The starting design is an antibody Fv set against a three-helix bundle dimerization domain-containing protein from Mycobacteriales.

Target: MTTDEEIRQVGHVVERLVRKHPEVAREAIAAAVHDAHSHFDGCRIRDFVPLFVERRAHEQLRSGMRTIVKMSAGAAL

Starting design: VH: DVQLKQSGPGLVQPSQSLSITCTVSGFSLADNSIHWVRQSPGKGLEWLGVIASDGGTEYNAAFISRLTISKDNSKSQVFFKMNSLQANDTGIYYCGRLSYTYSIQYWGQGTSVTVSS VL: DIQMTQTTSSLSASLGDRVTISCRASQDIDDHLNWYQQKPDGTVKLLIYYADSLESGVPSRFSGSGSGTDYSLTISNLEQEDIATYFCQQHYTYYLTFGGGTKLEIK

The two are predicted to dock like this:
């Protein structure tokens, strides 16, 4: 996988997660994916990096989504 | 058109080596990983290993002692070699291109392998 | 290792039926699940990726569902060409594992 293709595939991770998390702002999803992506800078076999990025970002968003929803409900009051 | 074409012997004697060549077209081996899967009677489909775009390999732990995957990007060929075949290695061996969504989207036609004395 | 289990090894149904094939993972695989069709001639084709996404060119009578450890493939309005063996596969790890398969036959 070329560096350009890795970047494109990480972009597809963002798009998949946007569809999977409709209540989360796109910018928050992109930030989670970017953070997850930088975590794997040292990975030797790059072909699997988008898989690992998606897993890590998805888990972070599930935890953050619960926190965001909880905070938003409190703020509305 | 994406194609994976497999060649290699179909009948192998016990303790001998299996060699399969997967020749690809419609895409570059420098940009794509190739996975190997076999189907045996009673065990179904088993993942055997992968050769990544950069030539890095990973193997199923059960096969790592006797399996080697290599490639020649300029010839668009991936080479599968498994040593010390036994009767329970009888099955159909496939090469496949992994999609960027981690599914084997394109499969070779399969190589039927029979291990008999 | 992540084990994939398809408890039904064969299934008989009539043309036009709705059939459901089940797959269970030994741990949570977070929708990292694919479904394949293997025709009697050995040809293998991807049907569903990422648990519920339909592969391009696959008829809409195929659908995937499930989450966590439990997943299903549903075929509505069964047709003769659907005679095949169906496999699930996890991709939560880079080393892939497959279910044992479910052979679908027409009565």
């Amino acid at each position: 996988m070329t560096t350009d293709e890795e970047i494109r595939q990480v972009g597809h991770v963002v798009e998949r997660l946007v569809r999977k998390h409709p209540e989360v702002a796109r910018e928050a999803i992109a930030a989670a994916v970017h953070d997850a992506h930088s975590h794997f800078d040292g990975c030797r076999i790059r072909d699997f990096v988008p898989l690992f990025v998606e897993r890590r970002a998805h888990e972070q968003l599930r935890s953050g989504m619960r926190t965001i929803v909880k905070m938003s409900a409190g703020a509305a009051l | 058109d994406v194609q994976l074409k497999q060649s290699g012997p179909g009948l192998v004697q016990p303790s001998q080596s299996l060699s399969i060549t997967c020749t690809v077209s419609g895409f570059s081996l420098a940009d794509n990983s190739i996975h190997w899967v076999r189907q045996s009677p009673g065990k179904g489909l088993e993942w055997l290993g992968v050769i990544a775009s950069d030539g890095g390999t990973e193997y199923n732990a059960a096969f790592i002692s006797r399996l080697t995957i290599s490639k020649d990007n300029s010839k668009s060929q991936v080479f599968f070699k498994m040593n010390s075949l036994q009767a329970n290695d009888t099955g159909i061996y496939y090469c496949g291109r992994l999609s960027y969504t981690y599914s084997i989207q394109y499969w070779g036609q399969g190589t039927s392998v029979t291990v008999s004395s | 290792d992540i084990q994939m289990t398809q408890t039904t090894s064969s299934l008989s149904a009539s043309l036009g039926d709705r059939v459901t094939i089940s797959c269970r993972a030994s741990q949570d695989i977070d929708d990292h699940l694919n479904w394949y069709q293997q025709k009697p001639d050995g040809t293998v084709k991807l049907l569903i990726y990422y648990a519920d996404s339909l592969e391009s060119g696959v008829p809409s009578r195929f659908s995937g569902s499930g989450s966590g450890t439990d997943y299903s493939l549903t075929i509505s309005n069964l047709e003769q060409e659907d005679i095949a063996t169906y496999f699930c596969q996890q991709h939560y790890t880079y080393y892939l594992t497959f279910g044992g398969g479910t052979k679908l036959e027409i009565k």

Numbering is sequential along each chain. Binder residues are labelled HC (heavy chain) or LC (light chain), and unlabelled residues are the target's. Nothing here is measured in a lab: the structures are computed, and each effect is judged from the modelled interface.

The heavy chain covers the target's N-terminus and the stretch from Arg44 to Leu51. HC His35, Val50, Leu98 and Tyr102 gather around Phe48, joined by LC Tyr94, while HC Ser53 hydrogen-bonds to Met1 and Asp47. The light chain reaches the helical residues Arg16, Lys20, Glu54, Arg55 and His58. Each trial is compared with the parent sequence, the best design so far.

Trial 1 combines HC E58L/Y102L with LC H32I. HC Glu58 forms a salt bridge with Arg44 and touches Ile45, HC Tyr102 lies against Phe48, Pro50 and Leu51, and LC His32 grazes Leu51. The set is predicted to be harmful. The binder can no longer be placed reliably, and no single swap can be blamed.

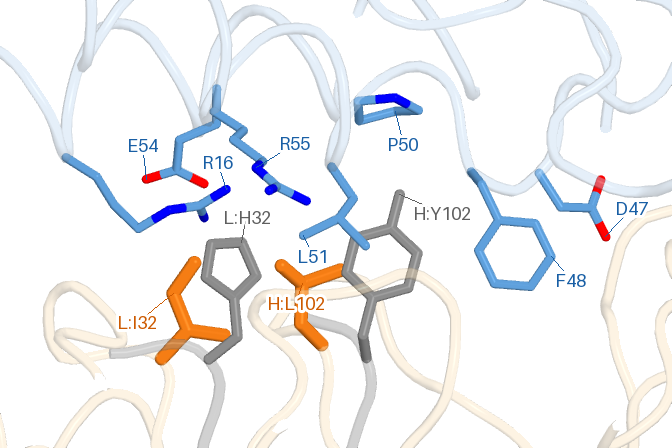
HC Y102L and LC H32I near Phe48, Pro50 and Leu51, with old side chains gray, new ones orange and target residues blue. The close-ups each come from a single predicted structure, whose polar contacts are dashed; only those that persist from model to model count as bonds in the text.

Trial 2 is HC A52G with LC T93S. The alanine brushes Ile45 and Asp47, the threonine Leu51 and Arg55. Together they are predicted to be harmless. Both contacts stay light, and HC Ser33 gains a hydrogen bond to Asp47 as HC Ser53 loses one, perhaps an even trade.

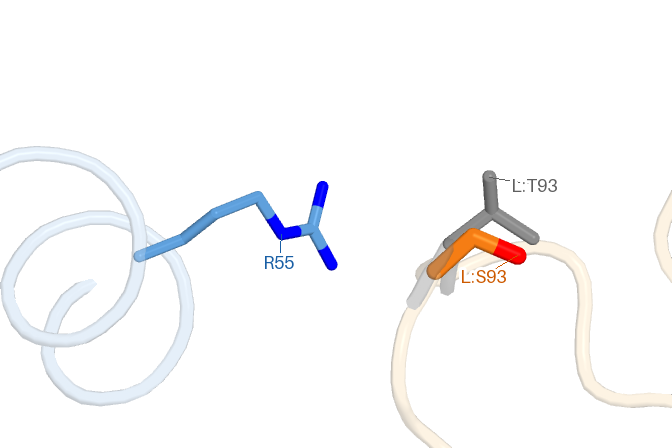
LC T93S beside Arg55.

In trial 3, HC Y102K replaces the ring against Phe48, Pro50 and Leu51, and LC D30Y replaces an aspartate touching His58. No change is predicted. The lysine finds no steady partner, while the new tyrosine meets Glu59 and Arg62. Either that compensates, or HC Tyr102 matters less than its contacts suggest.

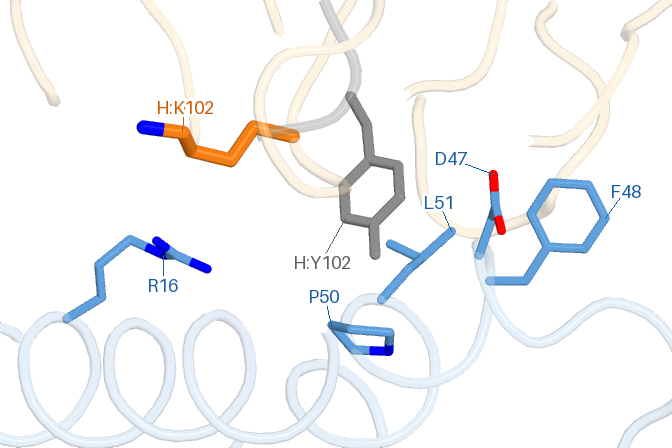
HC Y102K near Phe48, Pro50 and Leu51.

Trial 4, HC D31N/A52L, alters light contacts with Met1 and Thr2, and with Ile45 and Asp47, respectively. The result is a predicted loss, with no dependable pose. Leucine may be too large for the space beside Asp47.

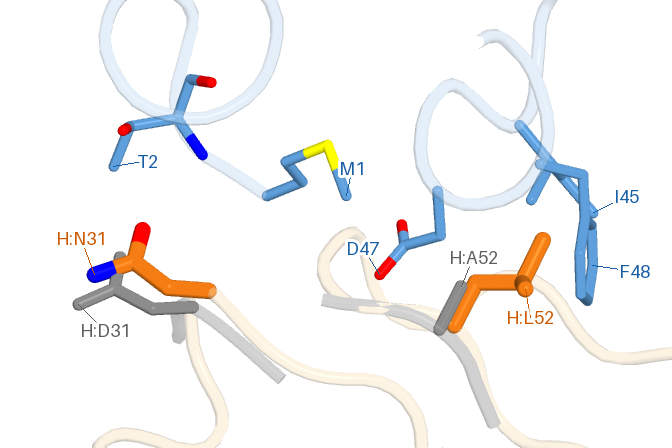
HC D31N/A52L laid onto the parent's pose, near Met1, Thr2, Ile45 and Asp47.

Trial 5 pairs HC D31W, at the edge of Met1 and Thr2, with LC Y92E. That tyrosine rests against Arg55 and hydrogen-bonds to it through its backbone. The pair is predicted to be harmful, and placement becomes uncertain. A ring can lie along an arginine, and an opposite charge may be no substitute, though the bulky tryptophan could also be responsible.

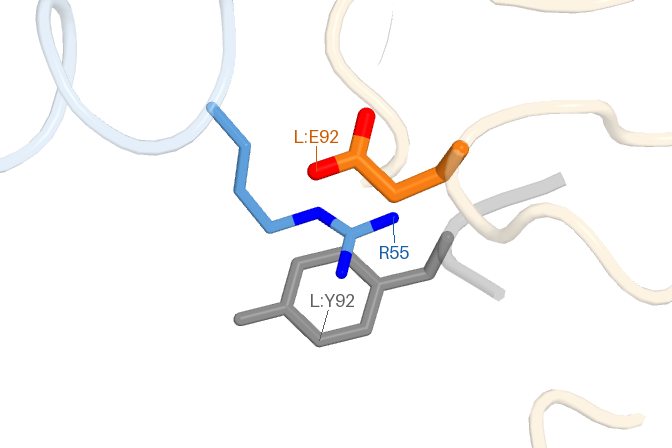
LC Y92E beside Arg55.

Trial 6, HC D31T/A52N, returns to the residues skimming Met1, Thr2, Ile45 and Asp47. A predicted loss follows, without a settled pose. Glycine is tolerated at HC 52, but both larger residues accompany losses, which suggests crowding.

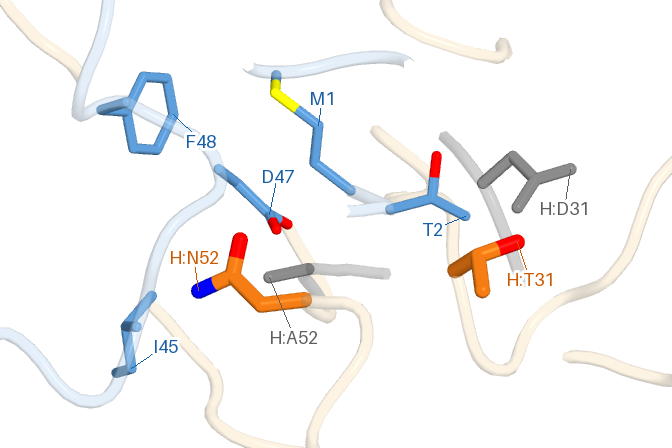
HC D31T/A52N near Met1, Thr2, Ile45 and Asp47.

Trial 7 is HC G56P/Y100P. The glycine lies just within reach of Arg44 and Ile45, and the tyrosine covers Met1, Glu5 and Gln9. These swaps are predicted to be harmless. HC Pro100 keeps only Gln9, but HC Pro56 nestles against Arg44 and Ile45, possibly offsetting the lost surface.

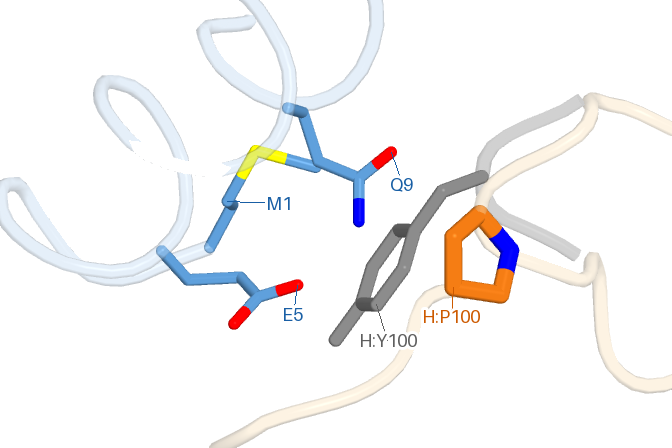
HC Y100P near Met1, Glu5 and Gln9.

In trial 8, HC E58D shortens the partner of Arg44, and LC Y92N removes the ring from Arg55. The combination is predicted to be harmful, leaving no trustworthy pose. Aspartate keeps the charge but may lack the reach, and asparagine offers arginine little surface.

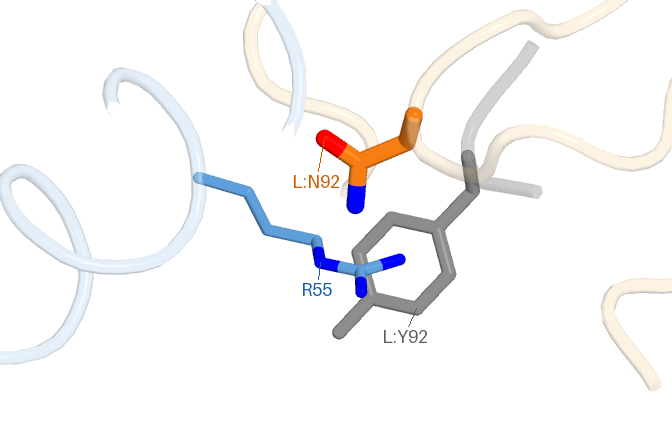
LC Y92N beside Arg55.

Trial 9, HC E58Y/Y102L, replaces the glutamate at Arg44 and the tyrosine by Phe48, Pro50 and Leu51. This gives a predicted loss and an unresolved pose. Every replacement of HC Glu58 accompanies a loss, whereas HC Tyr102 can give way to lysine, so the glutamate is the stronger suspect.

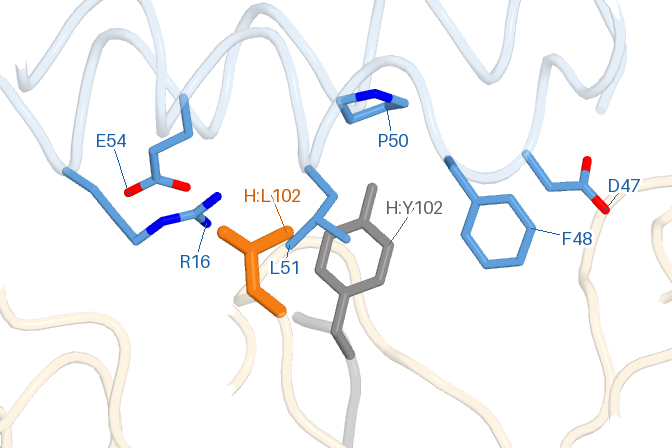
HC Y102L near Phe48, Pro50 and Leu51.

Trial 10 joins HC D31S, near Met1 and Thr2, to LC Y92F, against Arg55. The predicted effect is neutral. The serine makes a backbone hydrogen bond with Met1, and phenylalanine preserves both interactions with Arg55. The ring, more than its hydroxyl, seems to matter.

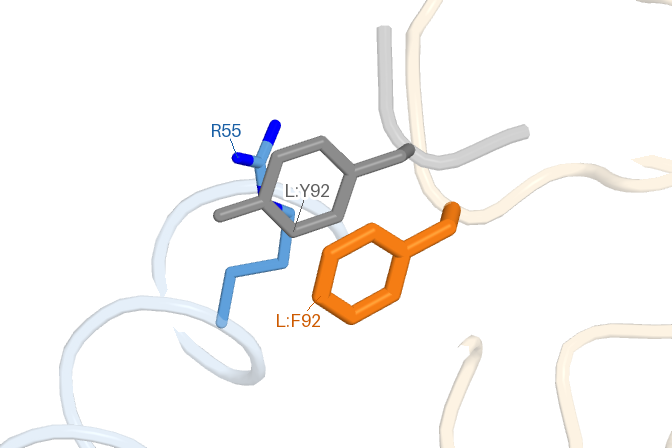
LC Y92F beside Arg55.

Trial 11 makes HC S33A and LC H91S, at residues that only skim Asp47 and Leu51, respectively. They are predicted to be harmless. Both remain marginal contacts, which may explain the tolerance, while HC Tyr100 trades Met1 and Glu5 for His12.

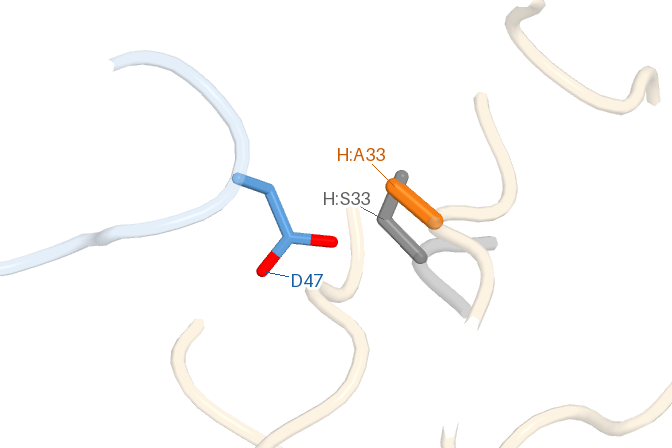
HC S33A beside Asp47.

Trial 12 is HC S33A/T57A, with the serine again near Asp47 and the threonine grazing Arg44 and Ile45. The pair is predicted to be helpful, and both swaps enter the parent sequence. HC Ala33 still only brushes Asp47, HC Ala57 has no steady partner, and HC His35 leaves Phe48. The contacts do not explain the gain.

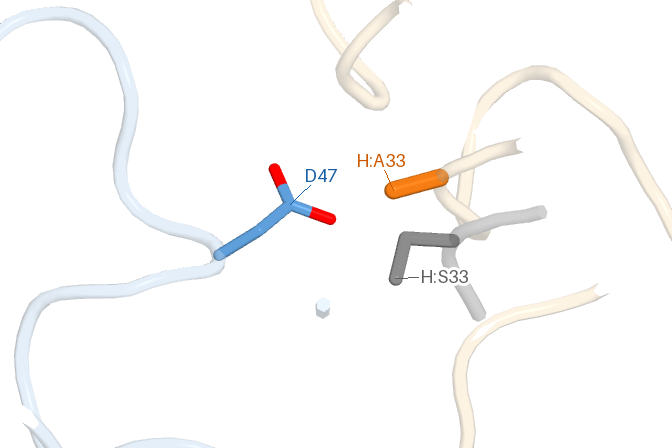
HC S33A next to Asp47.

Trial 13 is HC D31N/G56F. In the new parent, the aspartate shares a backbone hydrogen bond with Met1, and the glycine brushes Ile45. The outcome is a predicted loss. Phenylalanine reaches Arg44, but the Met1 bond disappears and HC Leu98 leaves Phe48. The large ring may disturb how the loops sit.

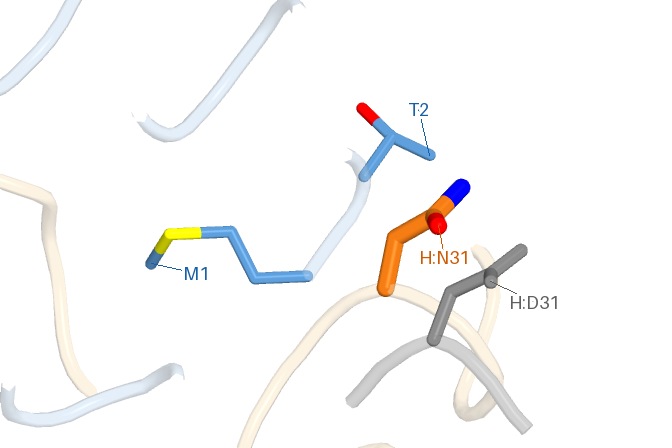
HC D31N near Met1 and Thr2.

Trial 14 combines HC D54M with LC D30G. The heavy-chain aspartate skirts Arg44 and Ile45, while the light-chain one pairs with Lys20 and touches His58. A predicted gain carries both swaps forward. The pose shifts: the glycine's backbone hydrogen-bonds to His58, the methionine brushes Met1 and Asp47, HC Glu58 reaches Phe48, and HC Tyr100 engages His12 and Arg16. This reseating may outweigh the lost salt bridge.

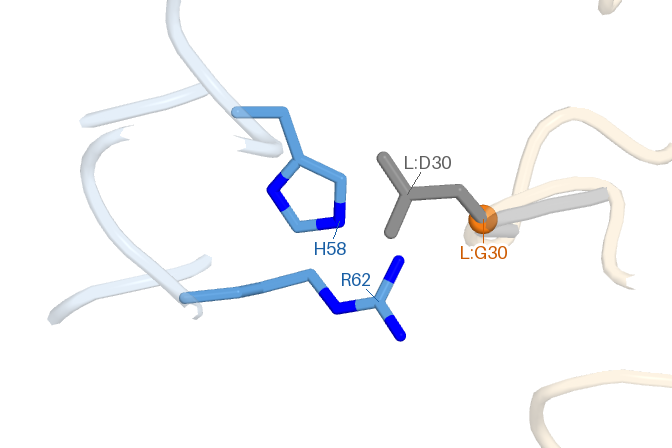
LC D30G near His58 and Arg62, with the old binder laid onto the new pose.

Trial 15 is HC D31N/G56D/Q105K. The aspartate now only grazes Met1 and Thr2, and the other two have no steady target contact. The trio is predicted to be helpful and joins the parent sequence. HC Asn31 hydrogen-bonds to the side chain and backbone of Thr2, HC Asp56 forms a salt bridge with Arg44 and touches Ile45, and HC Lys105 finds no steady partner. The new polar pairs plausibly help, but D31N also appears in two losses, so any benefit from it probably depends on context.

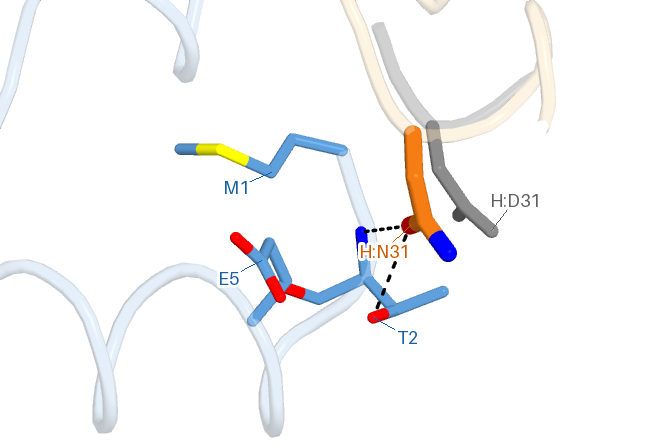
HC D31N near Met1, Thr2 and Glu5.

Trial 16, LC Y92G/Y94H, replaces the tyrosines against Arg55 and Phe48. The predicted loss is large. Glycine keeps the backbone bond to Arg55 but offers no side chain, and histidine still touches Phe48. Hydrogen bonds from HC Asn31 to Thr2 and HC Ala33 to Asp47 also go. The missing ring at LC 92 fits the earlier pattern, though the histidine may contribute.

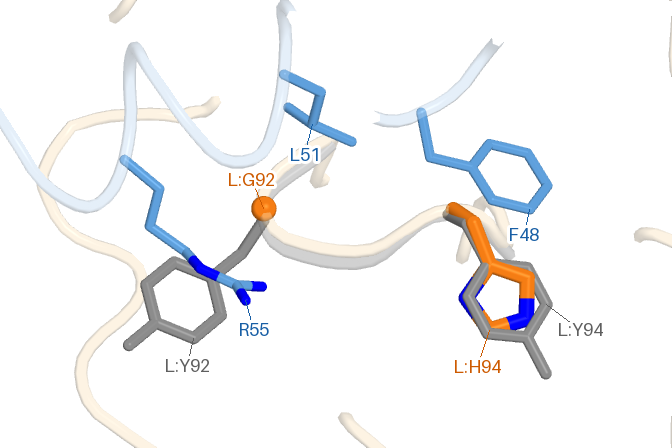
LC Y92G/Y94H near Phe48, Leu51 and Arg55.

The best design overall comes from trial 15 and carries HC D31N/S33A/D54M/G56D/T57A/Q105K with LC D30G. It is a large predicted gain over the start, with a modelled interface of moderate confidence.

Final design: VH: DVQLKQSGPGLVQPSQSLSITCTVSGFSLANNAIHWVRQSPGKGLEWLGVIASMGDAEYNAAFISRLTISKDNSKSQVFFKMNSLQANDTGIYYCGRLSYTYSIKYWGQGTSVTVSS VL: DIQMTQTTSSLSASLGDRVTISCRASQDIGDHLNWYQQKPDGTVKLLIYYADSLESGVPSRFSGSGSGTDYSLTISNLEQEDIATYFCQQHYTYYLTFGGGTKLEIK

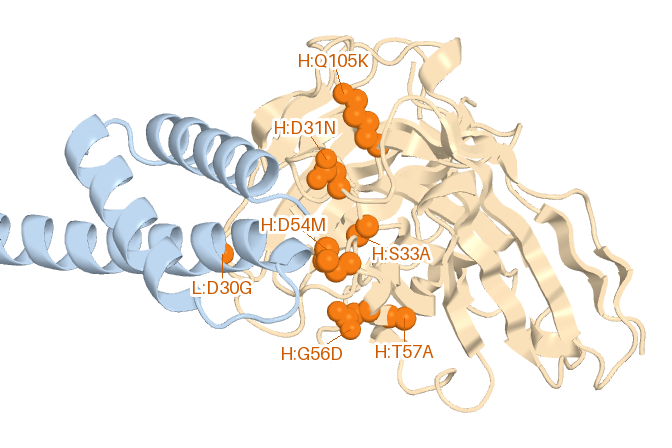
The final complex, with the target pale blue, the binder pale orange and side chains that differ from the start as orange spheres.

The predictions favor an aromatic ring at LC 92 against Arg55, a small residue at HC 52 beside Asp47, and nonpolar surface around Phe48, supplied by HC Val50 and LC Tyr94. They favor keeping glutamate at HC 58, which ends up against Ile45 and Phe48 while HC Asp56 provides the acidic partner for Arg44.

Polar contacts complete the modelled interface. HC Asn31 bonds to Thr2, HC Ser53 to Met1 and Asp47, and the LC Gly30 backbone to His58. HC Tyr102 and LC Tyr50 bring rings and hydrogen bonds to the face around Arg16 and Glu54, and LC Asp52 and LC Asp28 pair with Lys20 and Arg62.

The predictions argue against enlarging HC 52, replacing HC Glu58, placing a bulky ring at HC 56 or removing the ring at LC 92. Since every trial changes several residues at once, these preferences remain inferences.